Designing an antibody Fv against a DUF1491 family protein from Alphaproteobacteria

Target, whose residues carry no prefix: MSAFIHKKGDPDAGAIFLELESDRDSVQLLHRRFDFDENEIWECLNKGEPQPAYIISEQIEREITSDPDCWVISVQDKQARNIFKLSSEV

Starting Fv, with heavy (H:) and light (L:) chains each numbered sequentially: VH: DVQLVESGGGLVQPGGSLRLSCTVSGISVSSIHITWVRQAPGKGLEYIGYINNGGRTYYADSVKGRFTISKDTSKNTVYLQMNSLRAEDTAVYYCARYELGISGLGLWGQGTLVTVSS VL: DIQMTQSPSTLSASVGDRVTITCQSSQNLGVISRLSWYQQKPGKAPKLLIYWAIFLQSGVPSRFSGSGSGTEFTLTISSLQPDDFATYYCAGSLKPPSITFGQGTKLEIK

Folding the sequences together gives this model.
């Protein structure tokens, strides 16, 4: 597993776009936000279906334009893990 | 330049009460989240409570029902009201800015000592 | 609540050494691990070093690094300096805003 910050965001703003690459050119896009009770909510974008990297890159550029304070983090993990199992509360 | 300064520590008898202050400068207290952390002499760090930018509070089980966190935006200050104090509440009390997005305490005050003793 | 267990409790090392401190969480902290590392010198407040297990806080020397995810995490100092004498704490969070600190690791310079 490797991870890096593609784009730093605002530590207080909290929004994250997570690129999860399990195979070559197969990228899931996940989104973190907080609700009113400050519960961390992870949502799978694109109905949870992996997309080619260039589609995700274009989608992320639109999200950055819409929310310049967001974080963009990239993770490579070949184990194809269920993200909801990695988050004990989702 | 953002700063946090704790005050109000001192000596108090068991069963007594004490109010600590965390005075914020350089930013509005309505724009930040504050966590209280304590450290008993020679011991590690213990989370005790939190107040978000909107005033919602959360507490560790060890202090729930005895401690209350509040803020006064006109004085740009967060308070920790400590009631029913016990010897095990003896500690240095820190306020720290909680950065919700990274789940980290990026800025700390210097602390204020509370001693609970007969 | 989660439990955070640090090892070793005390570590003695010489200037220039590479040192490693470990932190184990009782539960998986997720893909983006909510784990922070703090440095505390005697008589002073803690200082944030590392957030999200691996990312360096601004102003922290590059000889510090973090690694790990899930349940096992490591703080490394690549070449120990005299200024690094301190106690180090990990802090994990399963559900913000709650935080659990490890018991601390005292780093003593020979």
């Amino acid at each position: 597993m490797s991870a890096f910050i593609h784009k730093k965001g605002d530590p207080d703003a909290g929004a994250i776009f997570l690129e999860l690459e399990s195979d070559r050119d197969s990228v899931q896009l996940l989104h973190r936000r907080f609700d009113f009770d400050e519960n961390e909510i992870w949502e799978c974008l694109n109905k949870g279906e992996p997309q080619p990297a260039y589609i995700i890159s274009e989608q992320i550029e639109r999200e950055i334009t819409s929310d310049p304070d967001c974080w963009v983090i990239s993770v490579q993990d070949k184990q194809a893990r269920n993200i909801f199992k990695l988050s004990s509360e989702v | 330049d953002v700063q946090l300064v704790e005050s109000g520590g001192g000596l108090v008898q068991p069963g007594g009460s004490l109010r600590l202050s965390c005075t914020v400068s350089g930013i509005s207290v309505s724009s930040i989240h504050i966590t209280w952390v304590r450290q008993a002499p020679g011991k590690g760090l213990e989370y005790i409570g939190y107040i978000n930018n909107g005033g919602r509070t959360y507490y560790a089980d060890s202090v729930k029902g005895r401690f209350t966190i509040s803020k006064d935006t006109s004085k740009n200050t967060v308070y920790l009201q400590m009631n029913s104090l016990r010897a095990e509440d003896t500690a240095v009390y820190y306020c720290a800015r909680y950065e919700l997005g990274i789940s980290g305490l990026g800025l700390w005050g210097q602390g204020t000592l509370v001693t609970v003793s007969s | 609540d989660i439990q955070m267990t640090q090892s070793p409790s005390t570590l003695s090392a010489s200037v220039g050494d590479r040192v490693t401190i470990t932190c184990q969480s009782s539960q998986n902290l997720g893909v983006i691990s909510r784990l922070s590392w703090y440095q505390q010198k005697p008589g002073k407040a803690p200082k944030l070093l590392i957030y999200w297990a691996i990312f360096l806080q601004s102003g922290v020397p590059s000889r510090f690094s973090g690694s790990g995810s899930g349940t096992e995490f490591t703080l490394t100092i690549s070449s120990l300096q005299p200024d690094d004498f301190a106690t180090y704490y990990c802090a994990g969070s399963l559900k913000p805003p709650s935080i659990t600190f490890g018991q601390g690791t005292k780093l003593e310079i020979k």

All structures and effects described here are a model's predictions, plausible but not checked by experiment.

1. What happens when H:R97F and H:G101D enter the starting design, our first template? The mutant is predicted to bind far worse and is dropped. In the template, H:Arg97 forms a salt bridge with Asp12, and the H:Gly101 backbone hydrogen-bonds to Pro11 and Arg32. The model cannot place the mutant reliably, so its contacts are unknown, but phenylalanine cannot form that bridge, and aspartate would bring negative charge near Asp10 and Asp12.

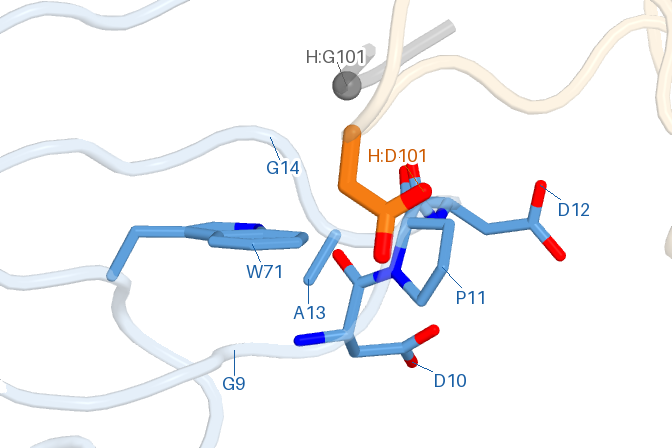
H:G101D near target Asp10, Pro11 and Asp12, with the mutant laid onto the template's pose, the old side chain gray, the new one orange and target residues blue. Here and below, any dashes link polar atoms that lie close in one sampled model; the text follows the consensus of the predictions, so the two can differ.

2. How does L:I32L in CDR-L1 fare? It is expected to enhance affinity, and this mutant becomes the template. L:Ile32 rests against Leu18, whereas leucine reaches Ile16 and Trp42, and neighboring L:Val31 also gains contact with Trp42. Branching farther from the backbone may let leucine fit this hydrophobic patch better.

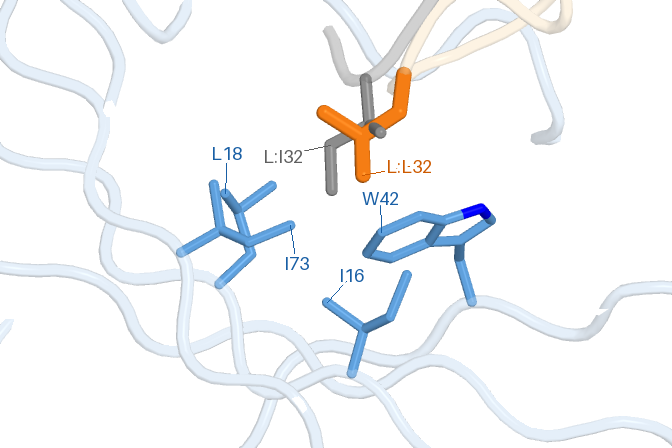
L:I32L with target Ile16, Leu18, Trp42 and Ile73.

3. What do H:L100V and L:Y51F do together? They are predicted to be neutral, so the template stays. Like leucine, H:Val100 touches Phe34 and bonds to the Pro11 backbone. It adds contact with Asp12 and a backbone bond to Arg32, while H:Tyr58 loses its bond to the Asp37 backbone. Framework position L:51 lies against Ile5 with or without its hydroxyl. These conservative swaps seem to preserve the essential packing.

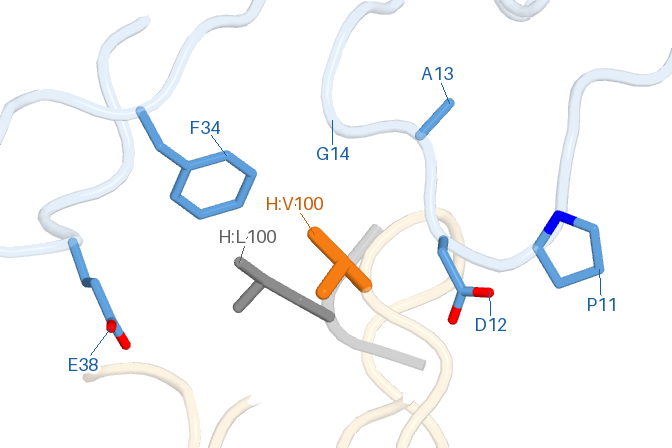
H:L100V with target Pro11, Asp12 and Phe34.

4. What comes of pairing H:H33R with L:V31I? The mutant is expected to be a stronger binder, and both mutations join the template. H:His33 only grazes Asp12, but the longer, positively charged arginine forms salt bridges with Asp12 and Glu38. L:Ile31 keeps valine's contact with Trp42 but not Phe84, and H:Leu100 loses its backbone bond to Pro11. Charge pairing is a plausible explanation, though neither mutation is tested alone.

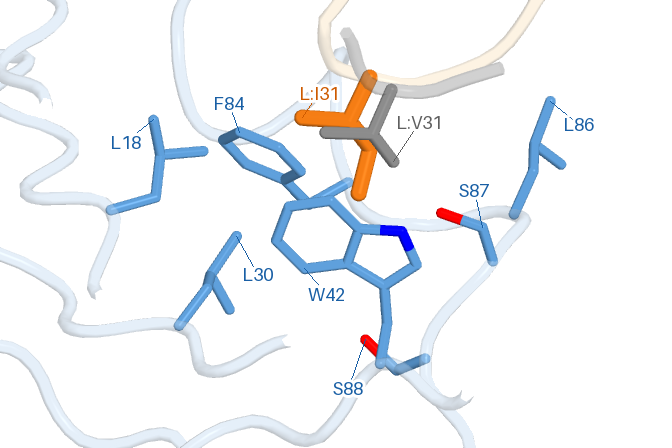
L:V31I with target Leu18, Trp42 and Phe84.

5. Does L:N28I make a difference? Predicted affinity is about the same, and the mutation is not kept. Neither asparagine nor isoleucine makes lasting contact with the target from this CDR-L1 position, so the added hydrophobic surface presumably has nothing to bury against.

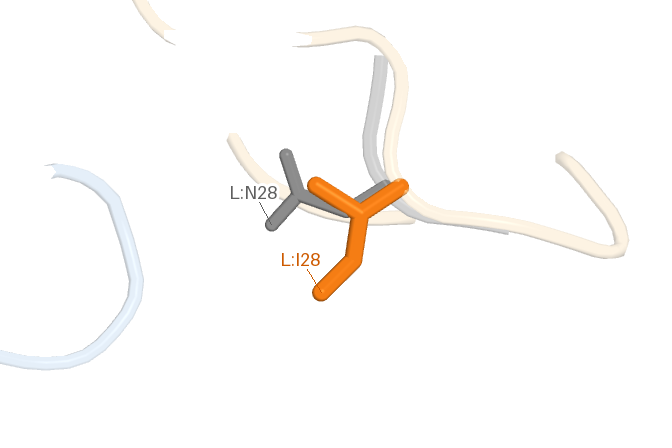
L:N28I, with no target residue close enough to draw.

6. How does the template respond to H:N52V with H:I102D? The mutant is less likely to bind, by the model, and is set aside. H:Val52 still touches Glu38 but lacks asparagine's hydrogen bond. H:Ile102 lies against Pro11 and Trp71, which aspartate hardly reaches, and its backbone bond to Pro11 goes too. The pose shifts, and despite new CDR-H3 contacts, L:Trp52 leaves Trp71. A charge probably suits this nonpolar spot poorly, though either mutation could be responsible.

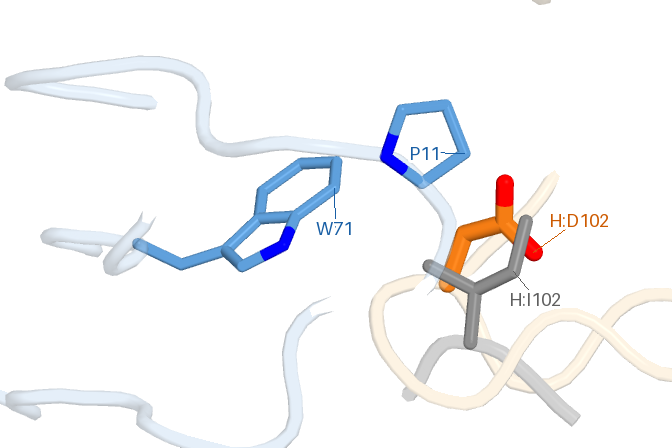
H:I102D with target Pro11 and Trp71.

7. What about H:Y50W plus H:G101L? A much weaker binder is expected, and the template stands. H:Trp50 leans on Glu38 without tyrosine's hydrogen bond. H:Leu101 touches Pro11, Ile16 and Trp71 and keeps the bond to Arg32, but loses glycine's backbone bonds to Pro11 and Asp12. H:Glu99 also parts from Pro11, and H:Ile102 from Trp71. The new packing apparently cannot make up for these losses.

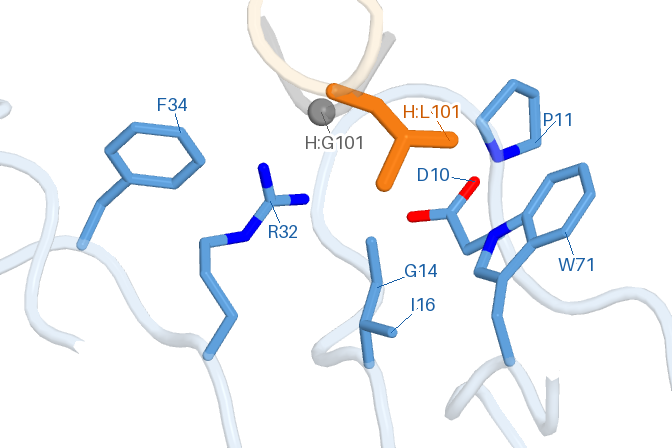
H:G101L with target Pro11, Ile16, Arg32 and Trp71.

8. What is the effect of H:R56S and L:F55Y? The pair is predicted to be strongly deleterious and is discarded. H:Arg56 lies along Asp37 and forms a salt bridge with it, while short, uncharged serine has no stable partner. L:Tyr55 retains phenylalanine's contacts with Phe4 and Ile5 but not Ala3. The lost bridge is the likelier cause, although the hydroxyl may contribute.

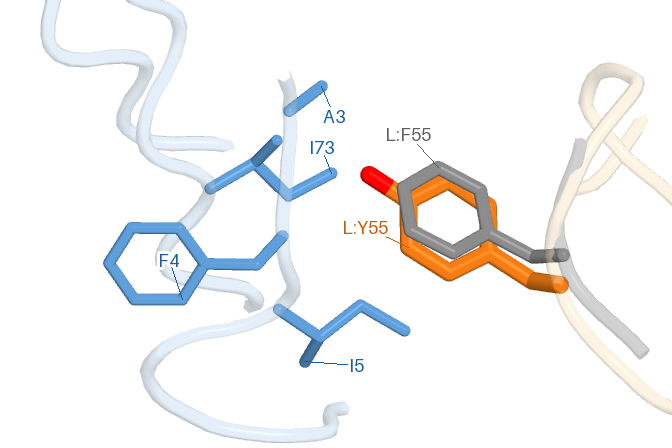
L:F55Y with target Ala3, Phe4 and Ile5.

9. Where do H:N52R and L:Y51E lead? They are expected to reduce affinity, so neither is kept. H:Arg52 trades asparagine's hydrogen bond to Glu38 for bonds to the Phe36 and Asp37 backbone, with no salt bridge despite the nearby acids. L:Tyr51 rests on Trp71 in this template, but glutamate scarcely touches it. L:Ile31 moves from Trp42 to Val75. Lost packing against the tryptophans may outweigh the new contacts.

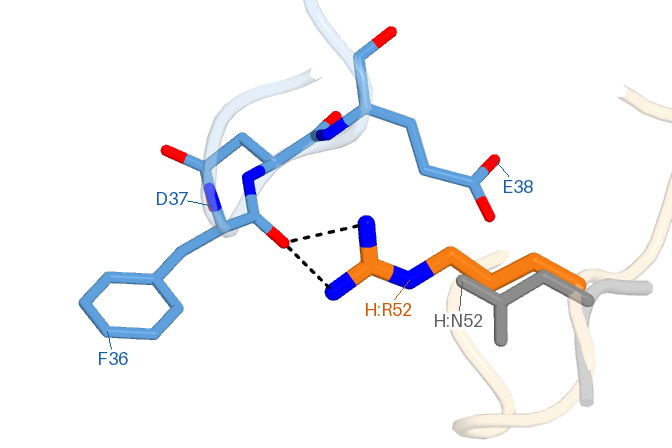
H:N52R with target Phe36, Asp37 and Glu38.

10. What does L:W52Q do by itself? The mutant is predicted to bind worse, and tryptophan stays. Its broad ring in CDR-L2 covers Ile16, Trp71 and Ile73, whereas glutamine only brushes Ile16, Arg32 and Ile73. Although CDR-H3 gains backbone bonds to Pro11 and Ala13, this patch of the target's sheet appears to need a large nonpolar partner.

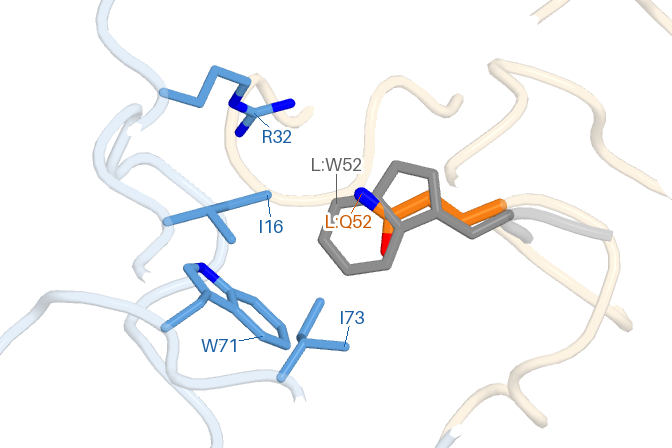
L:W52Q with target Ile16, Arg32, Trp71 and Ile73.

11. How does H:L100R compare with the template? A weaker binder is expected, so leucine is retained. H:Leu100 touches Phe34 and Glu38 and bonds to the Asp12 backbone. Arginine keeps Phe34 and forms a salt bridge with Glu38, but the backbone bond disappears and H:Asn52 loses its packing against Glu38. Since H:Arg33 already pairs with Glu38 in the template, another charge may add little. A compact nonpolar residue, like leucine or the valine of mutant 3, seems to fit better.

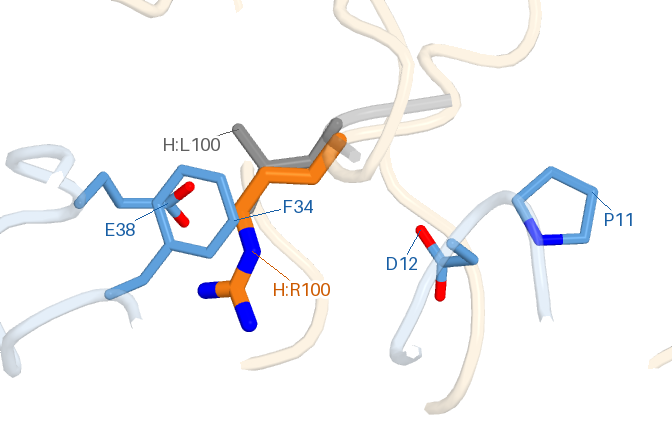
H:L100R with target Asp12, Phe34 and Glu38.

12. What follows from H:S103N with L:P97S? The combination is predicted to be beneficial and becomes the template. H:Ser103 has no regular partner, but the longer asparagine hydrogen-bonds to Arg32 and Glu40, as suits an amide that both accepts and donates. H:Leu100 gains contact with Gly14 and a backbone bond to Pro11, and H:Tyr50 settles against Glu38. Position L:97 makes no persistent contact before or after, though removing proline could act indirectly.

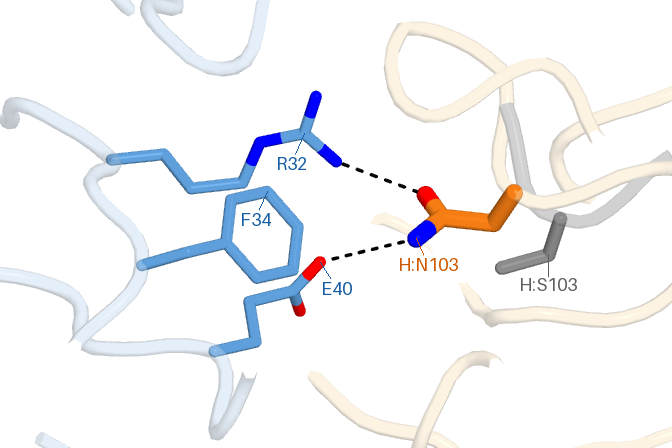
H:S103N with target Arg32, Phe34 and Glu40.

13. What does the model make of H:N52Y and H:G101Q? It rates the mutant far less likely to bind, and the template is unchanged. H:Tyr52 touches Glu38, as asparagine does here. H:Gln101 adds packing against Pro11, Asp12 and Trp71 and hydrogen bonds to Asp12, Gly14 and Arg32. However, glycine's backbone bond to Ala13 goes, H:Leu100 loses Gly14 and Arg32, and H:Asn103 loses Glu40. As in mutant 7, a side chain at H:101 may displace its neighbors.

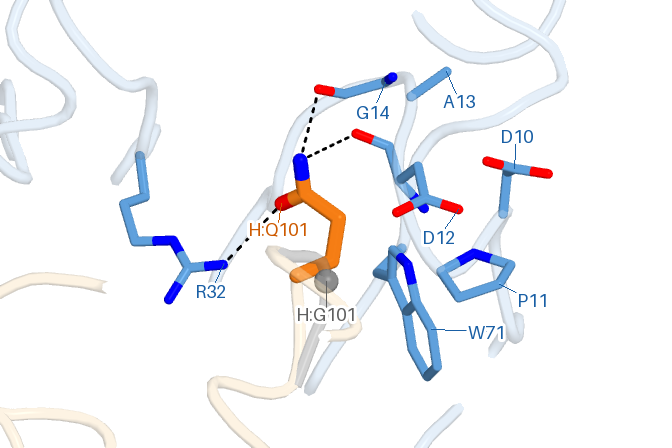
H:G101Q with target Pro11, Asp12, Ala13, Gly14, Arg32 and Trp71.

14. What does L:L32F change? It is predicted to be neutral and is not carried forward. Phenylalanine keeps leucine's contacts with Trp42 and Ile73 and exchanges Ile16 for Leu18, while L:Lys95 gains a hydrogen bond to Asn39. The patch seems to accept either hydrophobic shape.

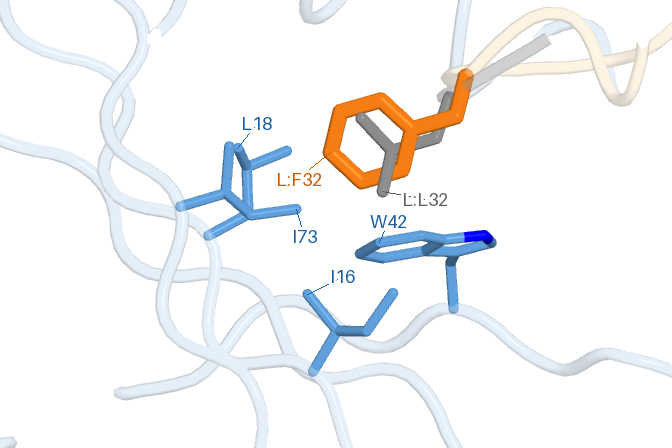
L:L32F with target Ile16, Leu18, Trp42 and Ile73.

15. How do H:R97E and L:L32Y fare together? They are expected to reduce affinity sharply, and both are dropped. H:Glu97 loses arginine's salt bridge and probably repels Asp12. The pose shifts, with L:Tyr32 meeting Met1 and Ile83 instead of Ile16, Trp42 and Ile73. Because phenylalanine is tolerated there, the charge reversal or tyrosine's hydroxyl is a likelier cause than the ring.

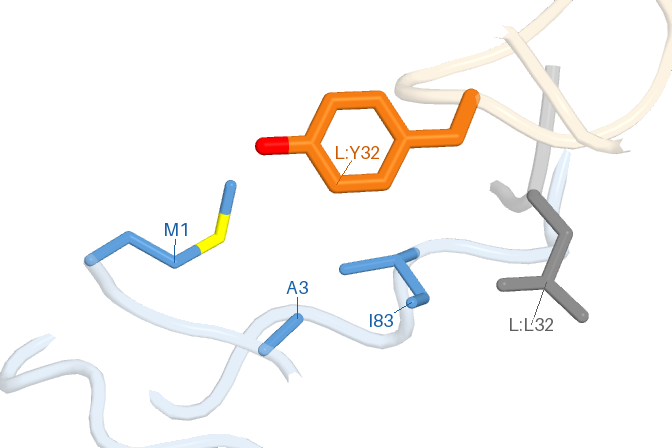
L:L32Y with target Met1, Ala3 and Ile83, the template laid onto the mutant's pose.

16. What results from H:R97Y with L:F55H? The mutant is predicted to bind much worse, so the template remains. H:Tyr97 touches and hydrogen-bonds to Asp12 but offers no charge. The smaller, more polar L:His55 keeps Ile5 while losing Ala3 and Phe4, and H:Leu100 loses its contacts with Pro11, Gly14 and Arg32. A neutral hydrogen bond may be a poor substitute for the salt bridge, though the reduced packing could matter too.

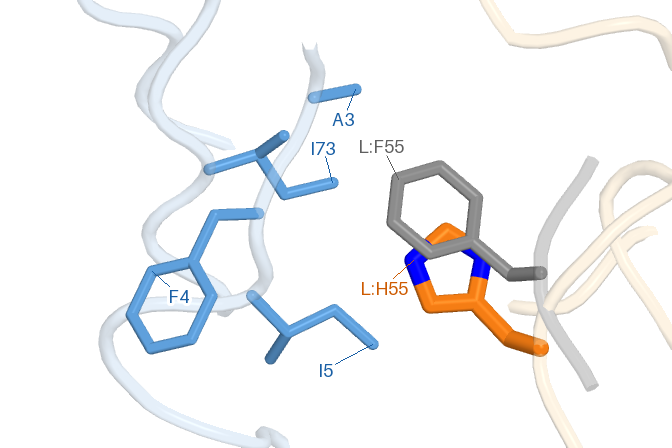
L:F55H with target Ala3, Phe4 and Ile5.

The best design is mutant 12, which carries H:H33R, H:S103N, L:V31I, L:I32L and L:P97S. It is predicted to bind far better than the starting design, with a confidently modelled interface.

Final sequences: VH: DVQLVESGGGLVQPGGSLRLSCTVSGISVSSIRITWVRQAPGKGLEYIGYINNGGRTYYADSVKGRFTISKDTSKNTVYLQMNSLRAEDTAVYYCARYELGINGLGLWGQGTLVTVSS VL: DIQMTQSPSTLSASVGDRVTITCQSSQNLGILSRLSWYQQKPGKAPKLLIYWAIFLQSGVPSRFSGSGSGTEFTLTISSLQPDDFATYYCAGSLKPSSITFGQGTKLEIK

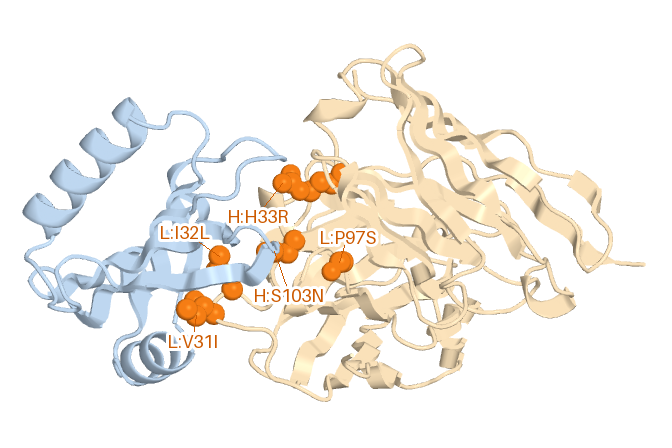
The final complex, with the target pale blue, the binder pale orange and side chains that differ from the start as orange spheres.

Against the target's acidic loops, the predictions favor arginine at H:97 for Asp12, at H:56 for Asp37 and at H:33 for Glu38, with H:Tyr50 and H:Asn52 also meeting Glu38. In CDR-H3, they favor a compact nonpolar residue at H:100 against Phe34, glycine at H:101 for backbone bonds to the Pro11 loop, isoleucine at H:102 against Trp71, and asparagine at H:103 for Arg32 and Glu40.

On the target's sheet, they favor hydrophobic light-chain residues: tryptophan at L:52 over Ile16, Trp71 and Ile73, leucine or phenylalanine at L:32 against Trp42 and Ile73, phenylalanine at L:55 against Ala3, Phe4 and Ile5, and an aromatic ring at L:51.

The model suggests avoiding loss of the H:56 or H:97 arginine, a side chain at H:101, extra arginines at H:52 or H:100, and polar replacements at the hydrophobic contacts. Many of these preferences come from paired mutations, so they are less certain than those for L:32, L:52 and H:100, which are tested alone.